# Antibody variants against a plasmid stabilization system protein

A tryptophan on a helix was the landmark of this binding site, accompanied by a phenylalanine, histidines from nearby strands and a loop bearing charged side chains. The target was a plasmid stabilization system protein from Alphaproteobacteria, and the binder was an antibody Fv. All structures and effects on binding described here came from computational prediction, and none was measured in a laboratory.

Target sequence: MTRPWRLTRQAEESLTEIALWTYETFGPAQAEAYEAELLDCCERIAAGEAVTQGCDVLVPGAEGLRFARAGGHHVVFVEREGAVVVVDVVHQRMDLARRVRELGH

Starting design: VH: QVQLVQSGAEVKKPGASVKVSCKASGYTFTYFTMHWVRQAPGQGLEWMGTIYSKDGLIKYNEKFKGKATMTSDTSASTAYMELSSLRSDDTAVYYCARSVYPSSLVFAYWGQGTTVTVSS VL: DIVMTQSPSTLSASVGDRVTITCKASQSIDKELAWYQQKPGKAPKLLISDASSLVSGVPSRFSGSGSGTEFTLTISSLQPDDFATYFCQQYYSDTTTFGQGTKLEIK

Here is the predicted structure of the unmutated complex.
Amino acid sequence: MTRPWRLTRQAEESLTEIALWTYETFGPAQAEAYEAELLDCCERIAAGEAVTQGCDVLVPGAEGLRFARAGGHHVVFVEREGAVVVVDVVHQRMDLARRVRELGH
Amino acid sequence: QVQLVQSGAEVKKPGASVKVSCKASGYTFTYFTMHWVRQAPGQGLEWMGTIYSKDGLIKYNEKFKGKATMTSDTSASTAYMELSSLRSDDTAVYYCARSVYPSSLVFAYWGQGTTVTVSS
Amino acid sequence: DIVMTQSPSTLSASVGDRVTITCKASQSIDKELAWYQQKPGKAPKLLISDASSLVSGVPSRFSGSGSGTEFTLTISSLQPDDFATYFCQQYYSDTTTFGQGTKLEIK
């Protein structure tokens, strides 16, 4: 059973910027395919089909935040009221802890 | 278009220091990390470290801690790398590079390189 | 650190040949591998990321494949402009490392 899911404004902005940077380096076809891969990850998270981890293993007190890998990025999300809310998409695991702190830990 | 322009070649004696600059244009400097990569003559590529232009945080390759000091000047869109206590085996080409995505380690844009020669 | 081992170290080939360069990681890096081309006196140039994603403007005769620990770069029909040194790079770990390089020379 697939739960409803949505993107925050921050997550939408991140996806838009990723698509632009992918386009600049790899062209339009790769940008479309990569965006589809990231959105498919969001669908798999909502369906309970993605491998996910708690962000609290990286940032103490970040309970409730989770992430899943998608290509070279990490989809950061929370679960609220039976829905999945994607709060950001970030690039490197070494940067993930910084971004999780910024998201209002 | 993204462009990284490095300072010119340097010839130094052992024990001296050198500061290489990398001026960025064509993008918002504070959005991306800047990376430094060295290449000794006839050798491969070696990542030296990363500076987060936004807040000046640095991740050094452990091998280069104490040898390299990375800084940036956001108002000038310029990254710097200083090498101290130069030895002959510090002779190399030093590149700055910007990633495809913020904080990623895939280097899509490179400076032209700065040759540092250390000889007595 | 993750060690990246390229083979061969040097490859002699003729225009029109199909060439394959191999890169092996000391542990699984999933698909987080890039390929670079470097000509003498020039900066490296990114060709491929994510093992198989070709950079815009790179000729389609270049392709990449692999996942886990073994990766290949293939040039399907070698051109004069392709004689260069090629490096693989893993970015799976926080300490990115490069292979030692493969020099592709004219026969």

Binder residues are labelled VH or VL and numbered sequentially along each chain, not by an antibody scheme. Residues without a chain label belong to the target.

In the starting model, CDR-H3 lay against W21, T25 and H91, while CDR-L2 covered F26 and CDR-H2 met R98.

## VH S103A

Computed binding held about level with VH S103A. The CDR-H3 serine had touched D95 and formed a hydrogen bond with it, whereas alanine, lacking the hydroxyl, kept only the contact. The bond apparently contributed little, perhaps because water can satisfy an aspartate just as well. The starting design was retained.

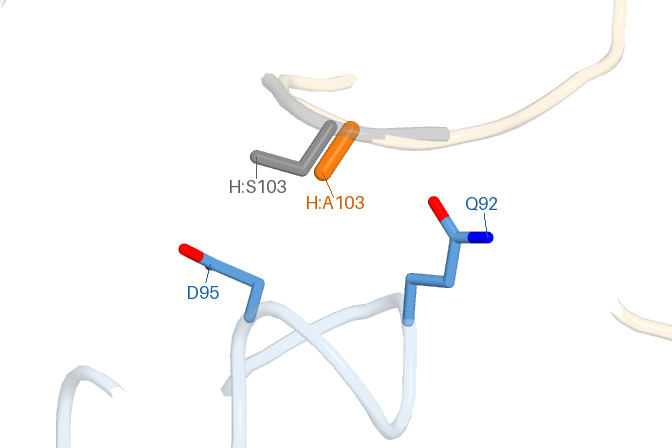
VH S103A is shown with the old side chain in gray, the new one in orange, and target residues Q92 and D95 in blue. Only one of the repeated predictions is pictured each time, with dashes for its possible hydrogen bonds; the discussion ignores those that don't recur across predictions.

## VL S49Y, Y92D and D94W

Together, VL S49Y, Y92D and D94W made predicted binding far weaker. Framework residue VL S49 had rested against F26, while in CDR-L3, VL Y92 had grazed R69 and VL D94 had contacted M94. The variant could not be placed reliably on the target, leaving its contacts unknown. Added bulk or relocated charge may have interfered, and the set was dropped.

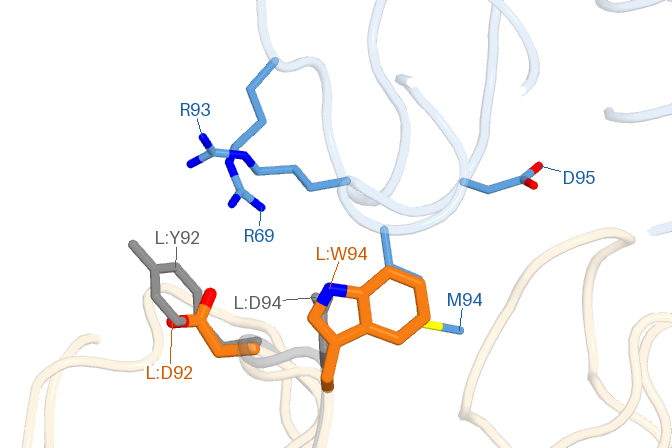
VL D94W and Y92D are overlaid on the earlier design's pose, beside target R69, R93, M94 and D95.

## VH V100M with VL E32Q and S49V

Computed binding also fell sharply when VH V100M was combined with VL E32Q and S49V. Originally, VH V100 had touched T25, VL E32 had formed a salt bridge with R69, and VL S49 had met F26. Neutral glutamine cannot preserve a salt bridge, and the other replacements needed more room, but no trustworthy complex emerged to test either explanation. The starting design stayed.

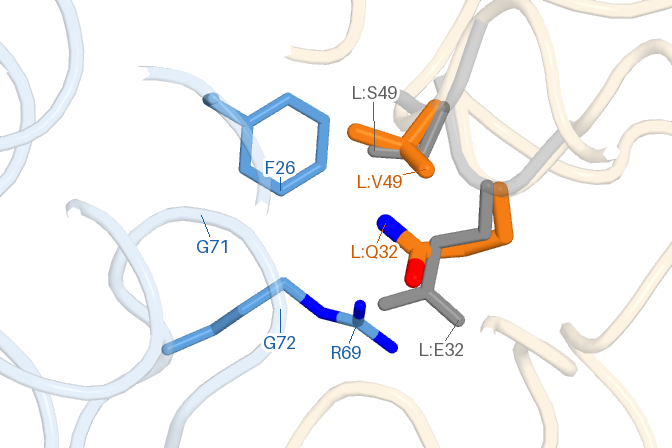
VL E32Q and S49V are superimposed on the earlier design's pose, with target F26, R69, G71 and G72.

## VL S53I

Predicted binding was stronger with VL S53I, which became the best design so far. In CDR-L2, serine had contacted F26 and hydrogen-bonded to Q30. Isoleucine gave up that bond and packed against both residues, suggesting that a larger nonpolar surface suited this spot beside an aromatic ring.

Elsewhere, VH V100 reached F26, VH S103 shifted its packing from D95 to R93 and M94, and VH Y52 drew back from R98.

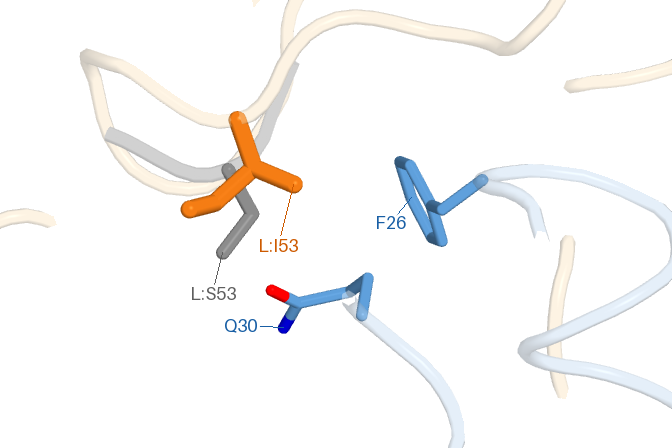
VL S53I is shown with target F26 and Q30.

## VH L57W with VL I53A and Y92P

The combination of VH L57W, VL I53A and VL Y92P sent computed binding far below the best design so far and was discarded. In CDR-H2, tryptophan lay against M94 and R98, where leucine had only brushed R98. However, alanine at VL 53 no longer reached Q30, and proline at VL 92 lost a backbone hydrogen bond to R93. A salt bridge between VL D94 and R93 also disappeared. These losses plausibly outweighed the new packing, though no mutation could be blamed individually.

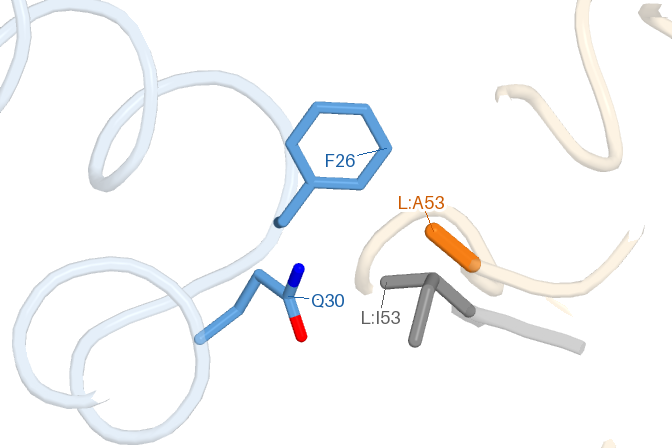
VL I53A appears beside target F26 and Q30.

## VH Y52R, V100A and Y101D

Predicted binding was much weaker after VH Y52R, V100A and Y101D, so none was kept. VH Y52 had only skimmed R93 and R98, but VH V100 had covered T25 and F26. VH Y101 had nestled among I18, W21, T22, H73 and H91, with a hydrogen bond to T22.

The variant had no dependable modelled arrangement. Putting a short, charged aspartate into that largely aromatic pocket was a likely cost, although the accompanying mutations could also have mattered.

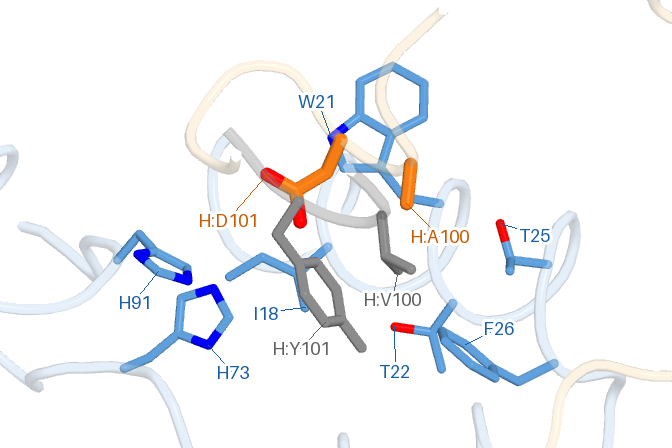
VH Y101D and V100A are drawn with target I18, W21, T22, T25, F26, H73 and H91.

## VH Y31K

With VH Y31K, computed binding went up, and the mutation joined VL S53I in the best design so far. The CDR-H1 tyrosine had made only glancing contact with E17 and W21. Lysine formed a salt bridge with E17 and lay against W21. Its two-part chemistry probably helped: a positive tip can pair with glutamate while the hydrocarbon stem rests on a ring.

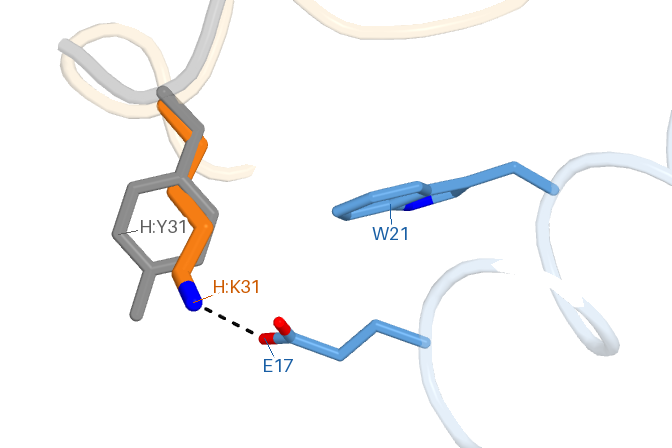
VH Y31K is shown next to target E17 and W21.

## VL I53M

VL I53M lowered computed binding steeply, and isoleucine was retained. Methionine still touched F26 and Q30, so the local contacts did not explain the drop. Farther away, VH S103 traded R93 and M94 for D95, VH K59 met M94, and VL E32 lost a hydrogen bond to Q92. A flexible, unbranched side chain may have seated the antibody differently.

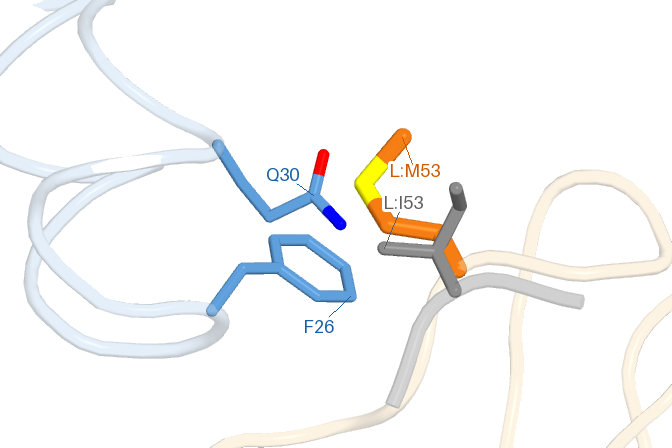
VL I53M is pictured with target F26 and Q30.

## VH F32Y and Y52M with VL I53V

A variant carrying VH F32Y, VH Y52M and VL I53V had far weaker predicted binding and was set aside. Tyrosine at VH 32 added a hydrogen bond to the existing W21 contact. Methionine at VH 52 met M94, D95 and R98, where tyrosine had hardly touched R93, and valine at VL 53 still reached F26 and Q30.

Meanwhile, VH D55 lost its salt bridge to R98, and VH S103 again moved from R93 and M94 to D95. The cause was not isolated, but new contacts clearly did not guarantee a better prediction.

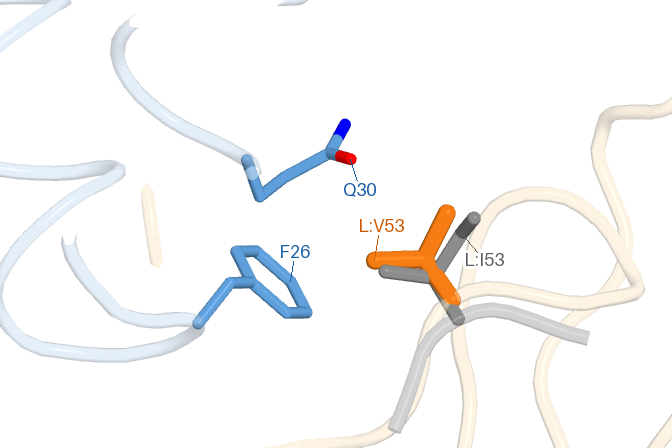
VL I53V is drawn beside target F26 and Q30.

## VH S103A and A108P with VL Y91F

Predicted binding strengthened with VH S103A, VH A108P and VL Y91F, and all three were carried forward. Their own contacts were unchanged: VH 103 lay against R93 and M94, VH 108 grazed T25, and the VL 91 backbone hydrogen-bonded to R93. VH Y52 gained a hydrogen bond to the R93 backbone, while VL E32 lost its polar links to Q92 and R93.

These shifts offered no clear explanation, though proline may have stiffened the base of CDR-H3. VH S103A alone had been neutral in the starting design, and the gain could be credited only to the combination.

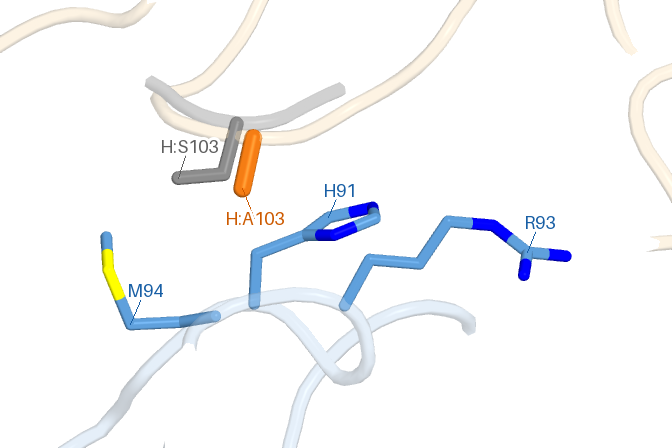
VH S103A appears with target H91, R93 and M94.

## VL S56H

VL S56H left computed binding essentially unchanged and was not adopted. Like serine, histidine at this CDR-L2 position touched F26 and made a backbone-to-backbone hydrogen bond with T25; it also reached G27. A main-chain bond does not require a particular side chain, which probably accounted for the tolerance.

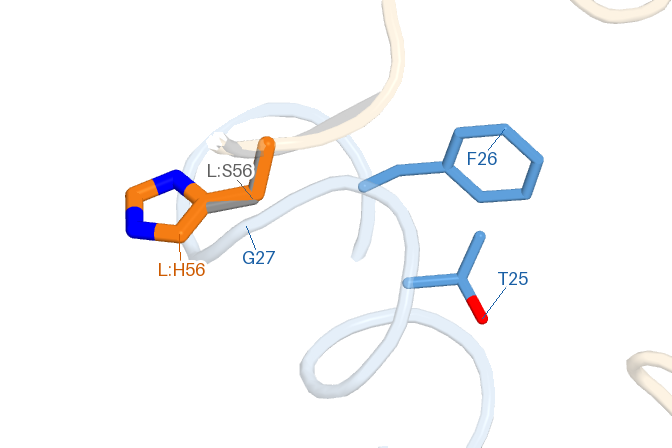
VL S56H is shown alongside target T25, F26 and G27.

## VH Y101G

Computed binding dropped heavily with VH Y101G, which was rejected. Tyrosine had filled the pocket formed by I18, W21, T22, Y34, H73 and H91, whereas glycine scarcely reached W21. A new salt bridge from VH R98 to target E24 and contact between VH A103 and H91 did not compensate. The likely cost was an emptied pocket, perhaps compounded by a more flexible CDR-H3.

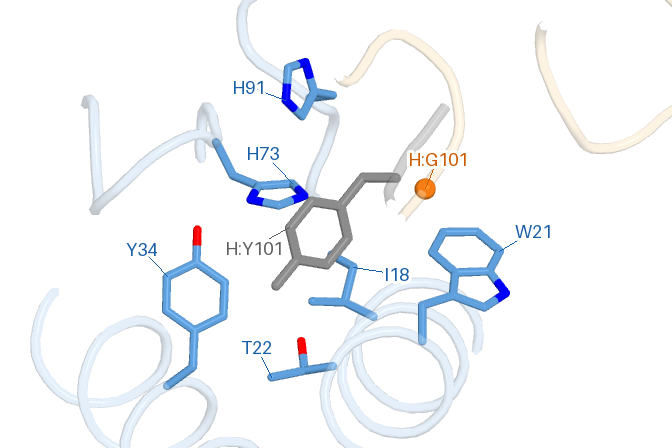
VH Y101G is drawn among target I18, W21, T22, Y34, H73 and H91.

## VH K54S and Y101F with VL T96A

Predicted binding was weaker for VH K54S, VH Y101F and VL T96A together, leaving the best design so far in place. Phenylalanine preserved the pocket packing but lacked the hydroxyl that had bonded to T22. Serine at VH 54 lost a marginal contact with E102, and VL 96 had no consistent target contact before or after. The missing hydrogen bond was the most visible explanation, though it was not tested alone.

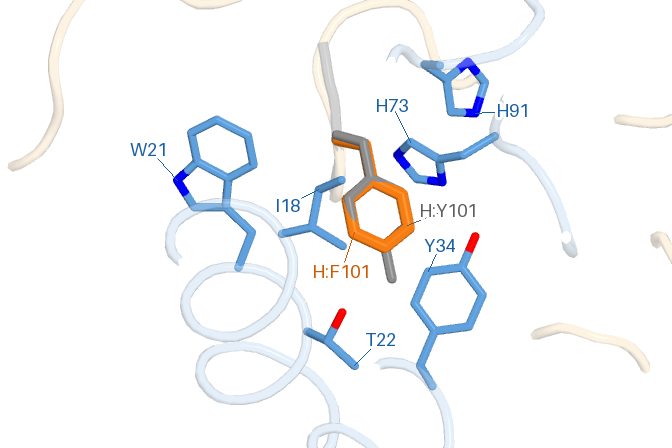
VH Y101F is shown with target I18, W21, T22, Y34, H73 and H91.

## VL I53Y

A large fall in computed binding followed VL I53Y, so isoleucine stayed. Tyrosine kept the Q30 contact but lost F26. Its long, flat ring apparently could not sit where the compact, branched isoleucine had, suggesting that shape mattered more than added size.

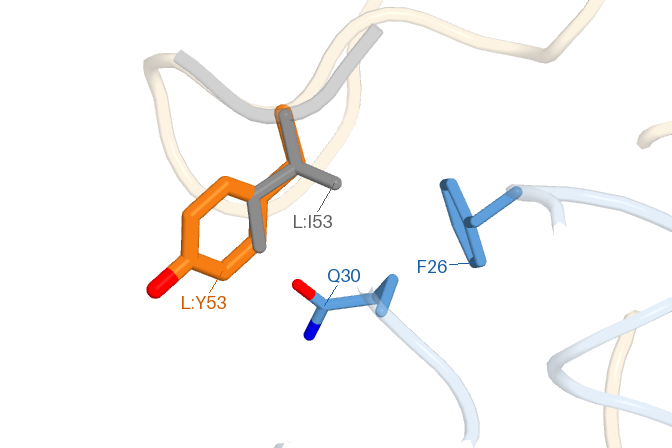
VL I53Y appears next to target F26 and Q30.

## VH Y101Q

VH Y101Q weakened predicted binding and was not kept. Glutamine still touched W21 and H91 and formed a hydrogen bond with H73, but it gave up I18, T22 and Y34. New hydrogen bonds also linked VH Y109 to E24 and VL E32 to Q92. Partial filling of the pocket may explain why the decline was milder than with glycine.

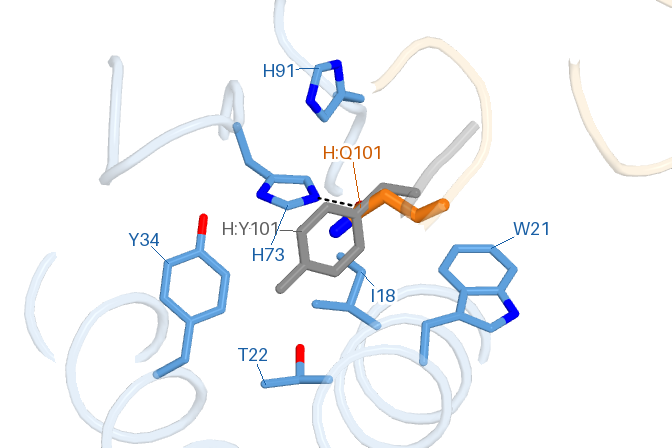
VH Y101Q is pictured among target I18, W21, T22, Y34, H73 and H91.

## The final design and what the target favored

The best design overall carried VH Y31K, S103A and A108P with VL S53I and Y91F. Its predicted binding was far stronger than that of the starting design, and its interface was modelled with confidence.

Final design: VH: QVQLVQSGAEVKKPGASVKVSCKASGYTFTKFTMHWVRQAPGQGLEWMGTIYSKDGLIKYNEKFKGKATMTSDTSASTAYMELSSLRSDDTAVYYCARSVYPASLVFPYWGQGTTVTVSS VL: DIVMTQSPSTLSASVGDRVTITCKASQSIDKELAWYQQKPGKAPKLLISDASILVSGVPSRFSGSGSGTEFTLTISSLQPDDFATYFCQQFYSDTTTFGQGTKLEIK

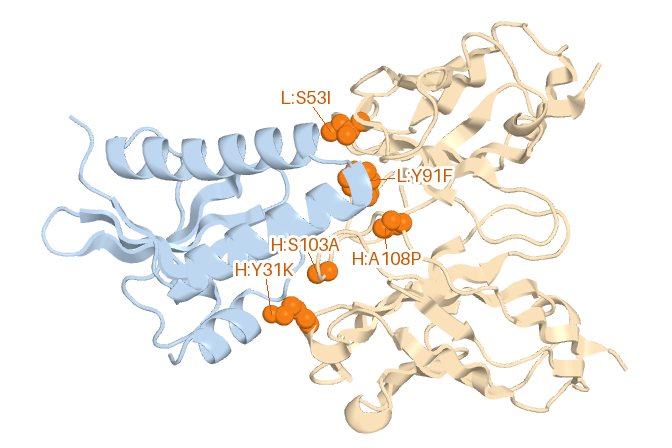
The final complex is shown with the target in pale blue, the binder in pale orange, and side chains that differ from the start as orange spheres.

The predictions favored tyrosine at VH 101, with its ring in the pocket beside W21 and its hydroxyl bonded to T22. At VL 53 they favored isoleucine against F26 and Q30, and at VH 31, lysine paired with E17. Around these, VH F32 and VH P102 supplied nonpolar contact with W21, while VH V100 and VL V55 covered T25 and F26.

The target's arginines were met by acidic side chains, VH D55 for R98 and VL D94 for R93, with the CDR-L3 backbone also holding R93. These roles rested on modelled contacts rather than isolated mutations. Serine or alanine served at VH 103, and serine or histidine at VL 56.

The clearest changes to avoid, according to the predictions, were removing the ring at VH 101 and placing methionine or tyrosine at VL 53. Shrinking VL 53, enlarging VL 49 and removing the VH 101 hydroxyl also looked unfavorable, although each was seen only alongside other mutations.